# Mutating an antibody Fv against MBF1

The target is transcription factor MBF1 from Pleistophoridae.

Target sequence: MSDQDTKPLIIKKYVKKSVKQEEEVSRLVKLDVKGTKIMVHARENMKMTQKDLAGKINKPVSVVRDIEKGEEVERSVVEMVEKTLGVKVLGGK

Starting Fv, numbered sequentially along each chain: VH: EVQLVESGGGLVQPGGSLRLSCAASGFTISNTFMHWVRQAPGKGLEWVAYINPSEGFTSYADSVKGRFTISADTSKNTAYLQMNSLRAEDTAVYYCARGSDSIPSPFLFYYWGQGTLVTVSS VL: DIQMTQSPSSLSASVGDRVTITCRASQSISNDLAWYQQKPGKAPKLLIYSASSLASGVPSRFSGSRSGTDFTLTISSLQPEDFATYYCQQGFLGIVTFGQGTKVEIK

Predicted structure:
């Protein structure tokens, strides 16, 4: 079996977070503990359940639940969450 | 009550820079998202950017990314729009806006300022 | 990005007419749709939020509805003060997009 990447998607993968972590952009990410806390706090401050947020980003509730558990998810989905909640959850600041 | 007052508009040459201010009163900007919306003469509304002042999170329309920077100074209860590398198509009335405390969406614009005109012309 | 296609671009109607303005989203935006009224020289005024909820102080002749990705603003009996330009706006996915506007002229 083979994964067929388009050329733009091949350029990046997973390098350690260190100093030169990366100009590369991974398609899959996961939140660390600090990021999940920021996400949950922001969502609850807006009085939204996980289902409410899922509706706001047009995704199944399982996607929001998985992100908040620190599971791998597409970076683009996390960016939708960040823009919807007005917070940064990747990188923990 | 709630007021938003824009200032800093004026005439500027292409390639120039300008900083707009949105002075807020009647509420604390750190409790809400602050938005800039512009309208070219005779044209429709175009959203420009927002900031969540409590987190420092910013988001921009593609048309202004890399050229405009939204910021906030919570001690002055003021939001700013720094506009660099200005182009003729940036000519517009610039409004700042926010949502209502009673309406639970930060992407609705219940309160608007009066607008400040930016003209980019040789 | 989500495209908001508003129609018609302008219309003329008589006082008392029922006026309907339509806004179509290029993808599902749930109920995250607002309507604004703007009179010349003034900032926009929020009329409808969440597709069908009437904002405070807005006359009951204004109403909003949704069918899938099609949203409608209705003025049940047009009044002289309703001469204005109307905009739809979505805020879904943390992205704000306006329709291009509908100018309502009163005969």
């Amino acid at each position: 079996m083979s994964d067929q990447d388009t050329k733009p998607l091949i350029i990046k993968k997973y390098v350690k977070k260190s100093v030169k972590q990366e100009e590369e952009v991974s398609r899959l990410v996961k939140l660390d503990v600090k990021g999940t806390k920021i996400m949950v706090h922001a969502r609850e401050n807006m009085k939204m359940t996980q289902k409410d947020l899922a509706g706001k980003i047009n995704k199944p509730v399982s996607v929001v639940r998985d992100i908040e558990k620190g599971e791998e998810v597409e970076r683009s989905v996390v960016e939708m969450v960040e823009k919807t909640l007005g917070v940064k959850v990747l990188g923990g600041k | 009550e709630v007021q938003l007052v824009e200032s800093g508009g004026g005439l500027v040459q292409p390639g120039g820079s300008l900083r707009l201010s949105c002075a807020a009163s009647g509420f604390t900007i750190s409790n809400t998202f602050m938005h800039w919306v512009r309208q070219a003469p005779g044209k429709g509304l175009e959203w420009v950017a927002y900031i969540n002042p409590s987190e420092g999170f910013t988001s921009y329309a593609d048309s202004v990314k890399g050229r405009f920077t939204i910021s906030a100074d919570t001690s002055k209860n003021t939001a700013y729009l720094q506009m660099n590398s200005l182009r003729a198509e940036d000519t517009a009335v610039y409004y700042c806006a926010r949502g209502s405390d009673s309406i639970p969406s930060p992407f609705l614009f219940y309160y608007w300022g009066q607008g400040t005109l930016v003209t980019v012309s040789s | 990005d989500i495209q908001m296609t508003q129609s018609p671009s302008s219309l003329s109607a008589s006082v008392g007419d029922r006026v309907t303005i339509t806004c179509r989203a290029s993808q599902s935006i749930s109920n995250d749709l607002a309507w604004y009224q703007q009179k010349p020289g003034k900032a926009p005024k929020l009329l409808i939020y969440s597709a069908s909820s009437l904002a405070s102080g807005v006359p009951s002749r204004f109403s909003g509805s949704r069918s899938g990705t099609d949203f409608t603003l209705t003025i049940s009996s047009l009044q002289p003060e309703d001469f204005a330009t109307y905009y739809c706006q979505q805020g879904f996915l943390g992205i704000v997009t306006f329709g291009q506007g509908t100018k309502v002229e009163i005969k």

Every structure and change in binding described here is computed, not measured.

## Mutant 1

Q: What does light-chain Gly94 to Ser do in CDR-L3?

A: Predicted affinity holds steady. Glycine only grazes target Lys83 and Thr84, while serine rests against both and hydrogen-bonds to Thr84. However, light-chain Phe92 loses contact with target Lys56. The starting Fv remains the working design.

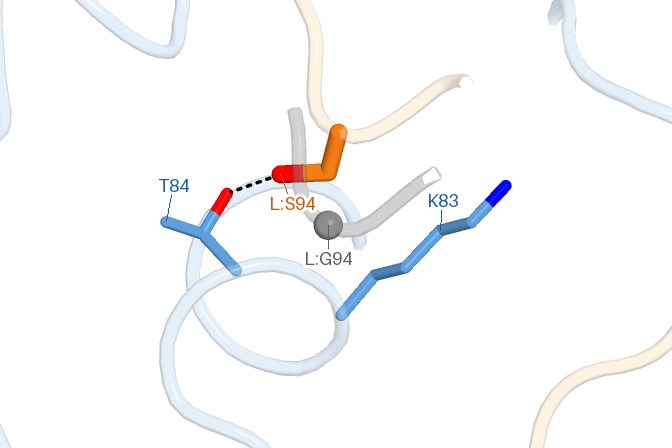
Light-chain Gly94 to Ser beside target Lys83 and Thr84, with the old residue gray, the new orange and the target blue. Dashes in these pictures mark polar contacts in a single prediction; some don't hold up in repeat predictions, and the text doesn't count them.

## Mutant 2

Q: How about heavy-chain Phe33 to Leu in CDR-H1?

A: Predicted affinity falls, so phenylalanine stays. Its ring reaches target Met46 and Gly86, whereas the smaller leucine meets only Met46, which may explain the loss.

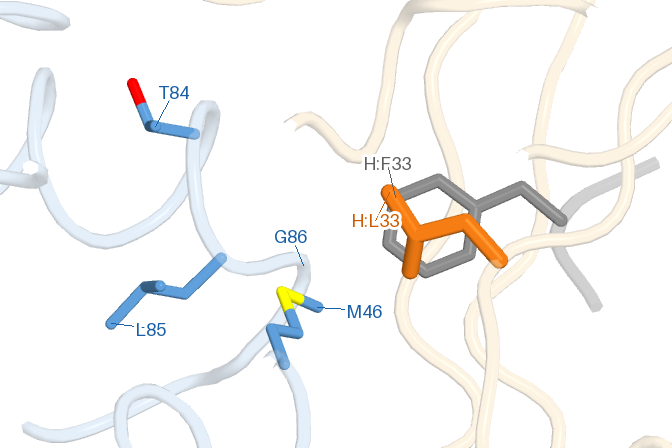
Heavy-chain Phe33 to Leu near target Met46 and Gly86.

## Mutant 3

Q: What comes of combining heavy-chain Asn52 to Ser, Phe57 to Trp and Pro106 to Phe?

A: Predicted affinity falls sharply, and no reliable complex emerges. Originally, CDR-H2's Asn52 hydrogen-bonds to the target's Gly86 backbone, its neighbour Phe57 covers target Glu82, Lys83 and Gly86 through Lys88, and CDR-H3's Pro106 touches target Met46. No single mutation can be blamed.

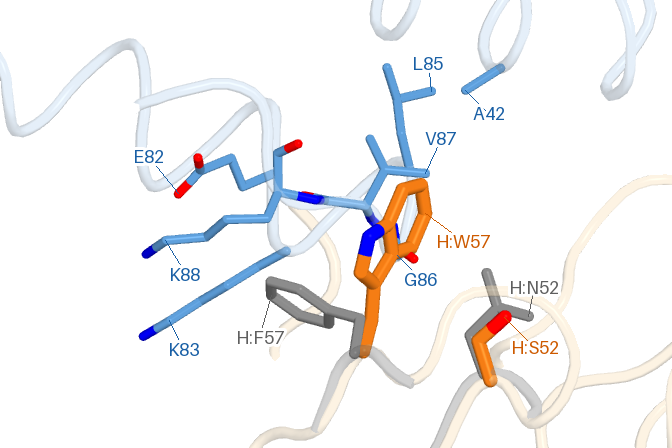
Heavy-chain Phe57 to Trp and Asn52 to Ser, overlaid on the earlier pose near target Lys83 and Gly86.

## Mutant 4

Q: What about heavy-chain Asn52 to Thr alone?

A: This brings a large fall in predicted affinity and an uncertain pose. Threonine is polar too, but it is probably too short to reproduce asparagine's bond to the target's Gly86 backbone.

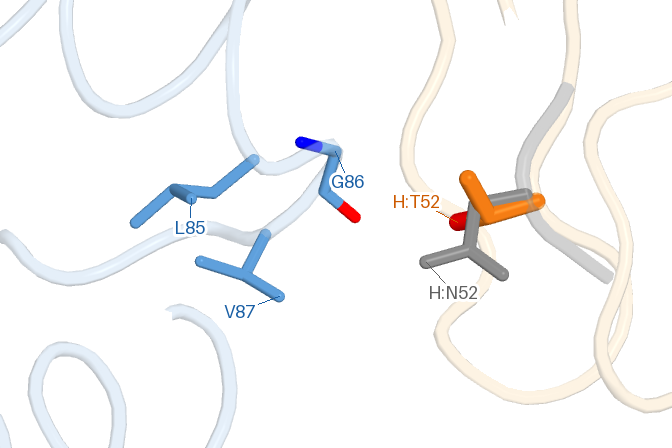
Heavy-chain Asn52 to Thr, overlaid on the earlier pose near target Leu85, Gly86 and Val87.

## Mutant 5

Q: How does heavy-chain Glu55 to Asn fare in CDR-H2?

A: Predicted affinity is about the same, and the mutation is not kept. Contact with target Val87 gives way to a hydrogen bond with the target's Gly86 backbone, apparently an even trade.

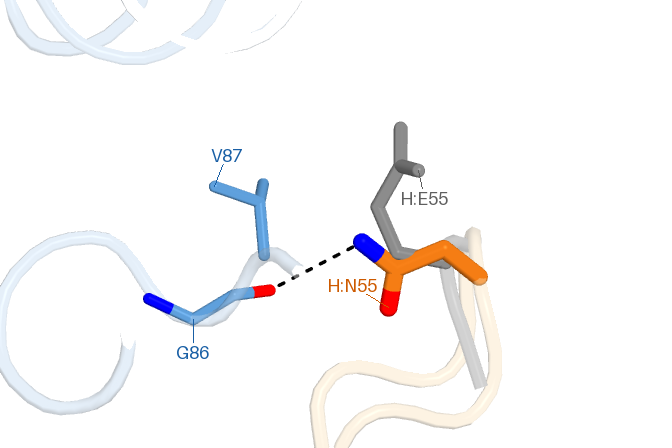
Heavy-chain Glu55 to Asn beside target Gly86 and Val87.

## Mutant 6

Q: What happens with heavy-chain Phe57 to His?

A: Predicted affinity falls steeply, and the Fv cannot be placed with confidence. Phenylalanine lies where a target helix runs into a loop, and a smaller, more polar ring may cover that surface poorly.

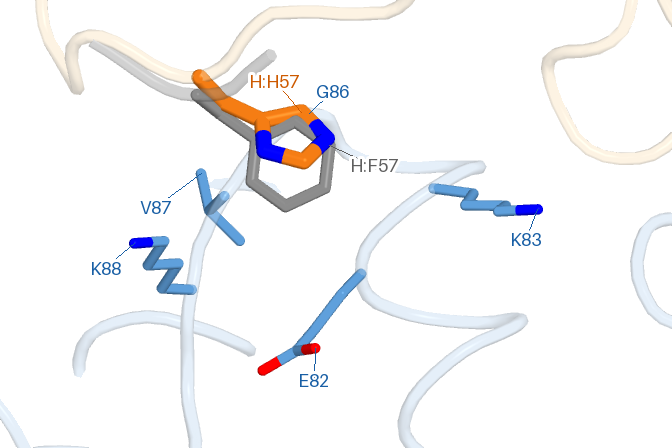
Heavy-chain Phe57 to His with target Glu82, Lys83 and Gly86 through Lys88.

## Mutant 7

Q: What if heavy-chain Asn52 to Leu and Glu55 to Ser join light-chain Gly94 to Ser?

A: The fall in predicted affinity is large, with no dependable structure to inspect. Leucine's side chain cannot hydrogen-bond to target Gly86 as asparagine does, a plausible cause that this combination does not isolate.

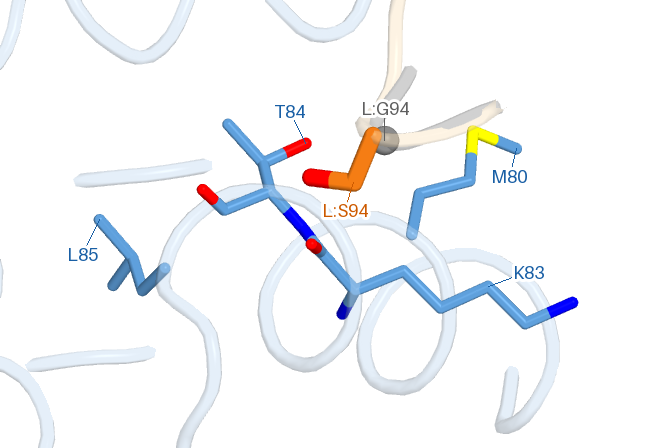
Light-chain Gly94 to Ser, overlaid on the earlier pose near target Lys83 and Thr84.

## Mutant 8

Q: Where does heavy-chain Phe57 to Leu lead?

A: Predicted affinity falls a long way, leaving the pose unresolved. Leucine is hydrophobic but lacks a flat face, so greasiness alone seems insufficient for the patch around target Gly86.

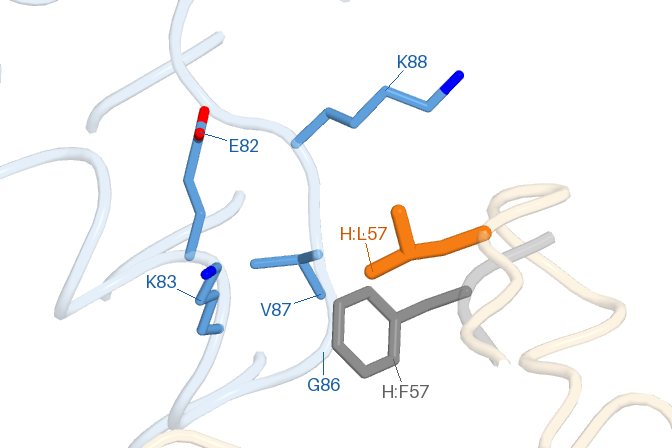
Heavy-chain Phe57 to Leu near target Lys83, Gly86 and Val87.

## Mutant 9

Q: What about heavy-chain Phe33 to Glu and Phe57 to Val, plus light-chain Asp32 to Tyr?

A: Predicted affinity falls heavily, and the new contacts are unclear. The mutant removes two interface rings and CDR-L1's salt bridge to target Lys56, any of which could matter.

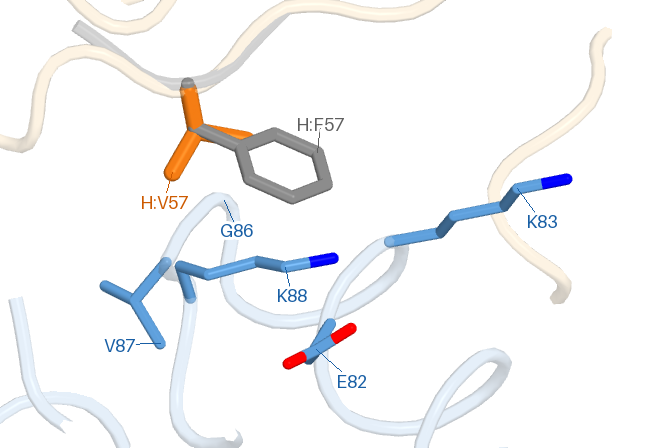
Heavy-chain Phe57 to Val, overlaid on the earlier pose near target Lys83 and Val87.

## Mutant 10

Q: What does heavy-chain Pro106 to Ile change?

A: Predicted affinity hardly moves, so proline stays. It sits against target Met46, while isoleucine only brushes that residue and target Lys83 through Gly86. A new hydrogen bond from heavy-chain Tyr50 to the target's Gly86 backbone may offset the lost packing.

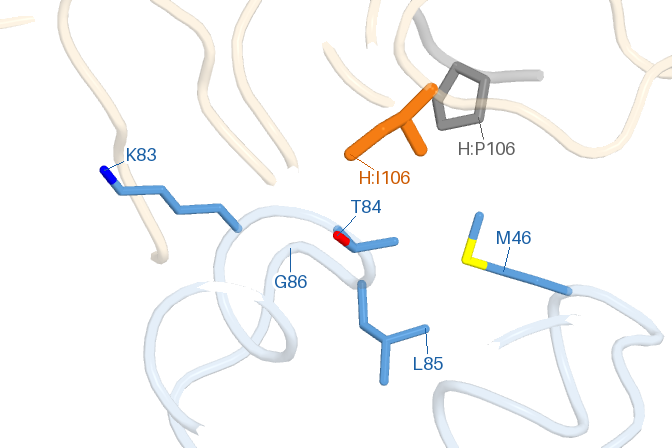
Heavy-chain Pro106 to Ile with target Met46 and Lys83 through Gly86.

## Mutant 11

Q: How do heavy-chain Phe33 to Gly and Asn52 to Phe fare with light-chain Asp32 to Pro?

A: Predicted affinity falls sharply, with no trustworthy pose. The side chains that packed against target Met46, bonded to Gly86 and paired with Lys56 are replaced together, so their effects cannot be separated.

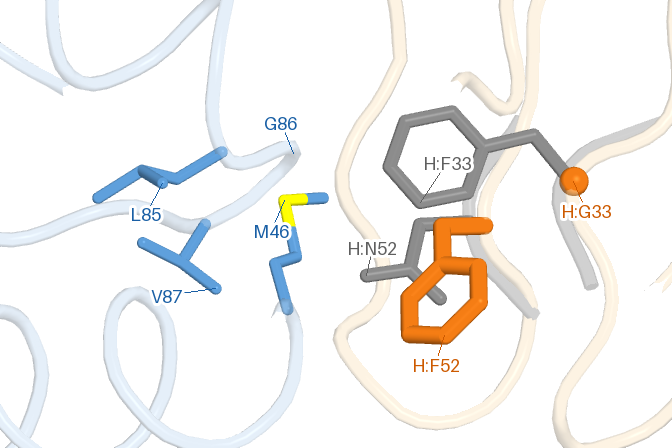
Heavy-chain Asn52 to Phe and Phe33 to Gly, overlaid on the earlier pose near target Met46 and Gly86.

## Mutant 12

Q: And heavy-chain Phe57 to Met?

A: A steep fall in predicted affinity follows, and the binding geometry is uncertain. Flexible methionine presumably cannot replace a rigid ring spanning the target's helix and loop.

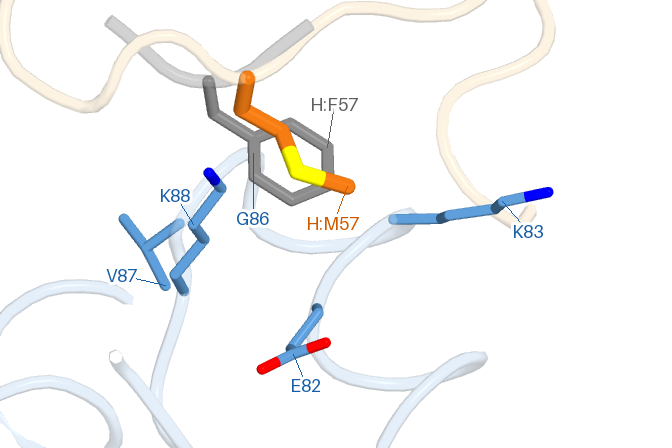
Heavy-chain Phe57 to Met near target Glu82, Gly86 and Lys88.

## Mutant 13

Q: What results from heavy-chain Tyr50 to Ile with light-chain Phe92 to Ile and Leu93 to Asp?

A: Predicted affinity falls greatly, without a convincing complex. The heavy-chain tyrosine's hydrogen bond to the target's Lys83 backbone is removed, as is the light-chain ring against target Gly55, Lys56 and Asn58. A charge replacing leucine beside hydrophobic target Ile57 may also hurt.

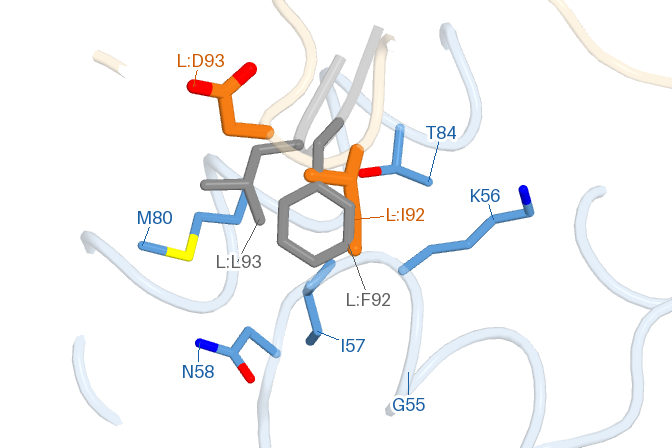
Light-chain Leu93 to Asp and Phe92 to Ile with target Gly55 through Asn58.

## Mutant 14

Q: What about heavy-chain Phe57 to Leu and Ser59 to Val, with light-chain Leu93 to Asn?

A: Predicted affinity falls. Heavy-chain Leu57 holds target Gly86 through Lys88 but loses Glu82 and Lys83, although valine now presses on that lysine, which serine only skimmed. Light-chain Asn93 gives up target Ile57. The fall is milder than in mutant 8, perhaps because valine partly fills the gap.

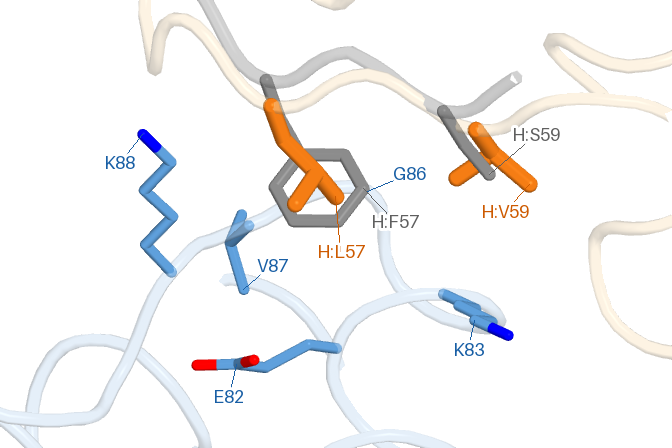
Heavy-chain Phe57 to Leu and Ser59 to Val near target Lys83 and Gly86 through Lys88.

## Mutant 15

Q: What if heavy-chain Phe57 to Leu and Ser59 to Arg accompany light-chain Gly94 to Ala?

A: Predicted affinity falls far, and no pose is reliable. Leucine alone already causes a large loss, and arginine near target Lys83 might add charge repulsion.

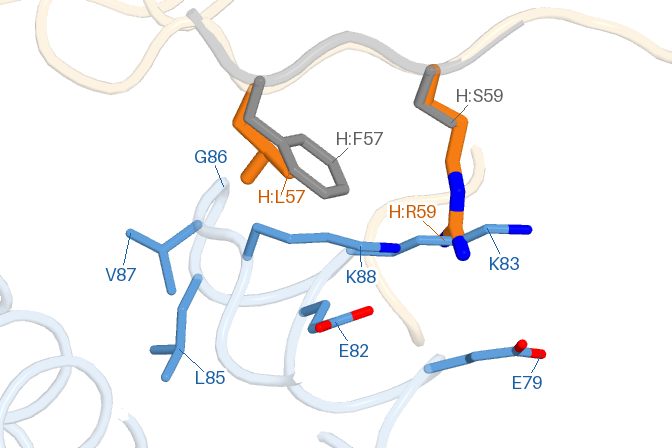
Heavy-chain Phe57 to Leu and Ser59 to Arg, overlaid on the earlier pose near target Glu79, Glu82 and Lys83.

## Mutant 16

Q: How do heavy-chain Glu55 to His, Phe57 to Tyr and Ser105 to Asp fare together?

A: Predicted affinity rises, and this becomes the working design. Histidine keeps the contact with target Val87, and tyrosine covers the same patch as phenylalanine. In CDR-H3, aspartate forms a salt bridge with target Lys56, where serine had no lasting partner.

Heavy-chain Asn52 also gains a hydrogen bond to the target's Leu85 backbone, and heavy-chain Pro104 meets target Met48. The new charge pair is an appealing explanation, but none of the three mutations is tested alone.

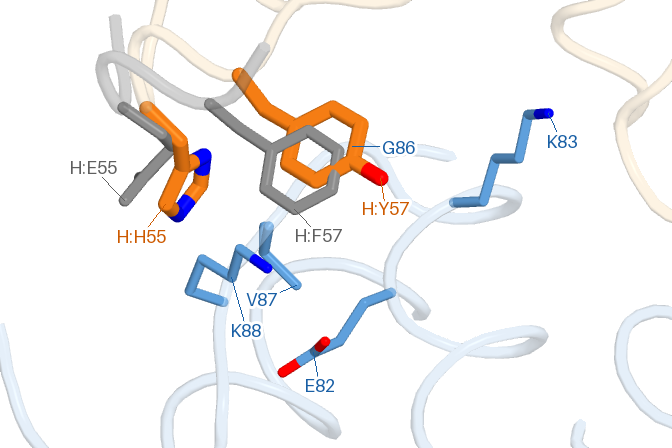
Heavy-chain Phe57 to Tyr and Glu55 to His with target Glu82, Lys83 and Gly86 through Lys88.

## Mutant 17

Q: What does light-chain Gly94 to Ser do in this working design?

A: It brings a rise in predicted affinity and is kept. Where glycine made only glancing contact, serine nestles against target Thr84 and hydrogen-bonds to it, though light-chain Asp32 loses some contact with target Lys56. The same bond brought no clear gain in mutant 1, so its value seems to depend on the surrounding residues.

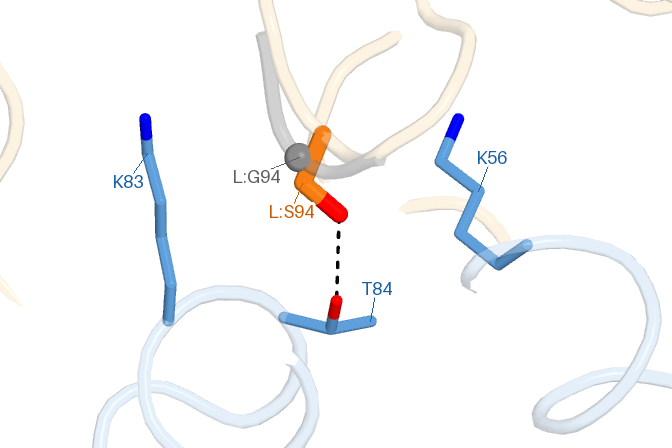
Light-chain Gly94 to Ser with target Lys56, Lys83 and Thr84.

## Mutant 18

Q: What happens on adding heavy-chain Phe33 to Leu?

A: Predicted affinity rises, and the mutation is carried forward. Leucine keeps target Met46 but gives up Thr84, Leu85 and Gly86. Meanwhile, heavy-chain Asp101, Pro104 and Pro106 gain contacts with target Lys47, Asp52 and Met48, respectively. The smaller side chain may let the altered CDR-H3 settle closer, since these gains are absent when the same mutation fares worse in mutant 2.

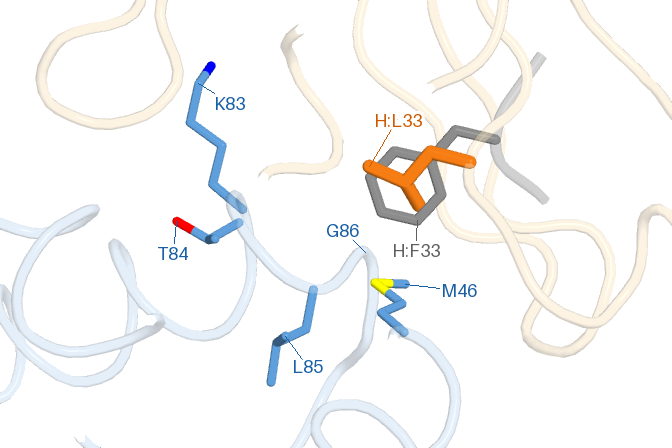
Heavy-chain Phe33 to Leu with target Met46 and Lys83 through Gly86.

## What the predictions favor

Mutant 18 is the best design overall, with predicted affinity far above the start. It carries heavy-chain Leu33, His55, Tyr57 and Asp105, plus light-chain Ser94.

Final sequence: VH: EVQLVESGGGLVQPGGSLRLSCAASGFTISNTLMHWVRQAPGKGLEWVAYINPSHGYTSYADSVKGRFTISADTSKNTAYLQMNSLRAEDTAVYYCARGSDSIPDPFLFYYWGQGTLVTVSS VL: DIQMTQSPSSLSASVGDRVTITCRASQSISNDLAWYQQKPGKAPKLLIYSASSLASGVPSRFSGSRSGTDFTLTISSLQPEDFATYYCQQGFLSIVTFGQGTKVEIK

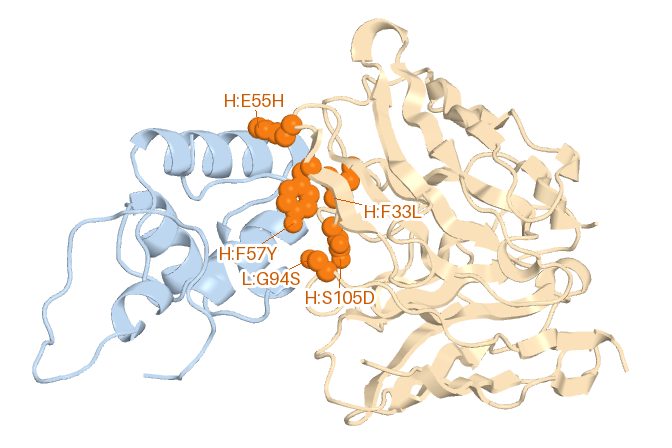
The final complex, with the target pale blue, the binder pale orange and the mutated side chains as orange spheres.

Along target Glu82 to Lys88, the predictions favor a six-membered aromatic ring, Phe or Tyr, at heavy-chain 57, with heavy-chain Asn52 and Tyr50 hydrogen-bonding to the target backbone. Heavy-chain 55 is more tolerant. Around target Lys56, the favored design supplies two acids, heavy-chain Asp105 and light-chain Asp32, while hydrophobic light-chain Leu93 covers target Ile57 and Met80.

Target Met46 appears to suit nonpolar partners at heavy-chain 33 and 106, and target Thr84 a small hydroxyl at light-chain 94. Heavy-chain Leu33 and light-chain Ser94 improve predicted affinity only after other changes, so such mutations deserve retesting as a design evolves.

The predictions argue against histidine or nonaromatic residues at heavy-chain 57, against replacing heavy-chain Asn52, and against stripping away several established contacts at once.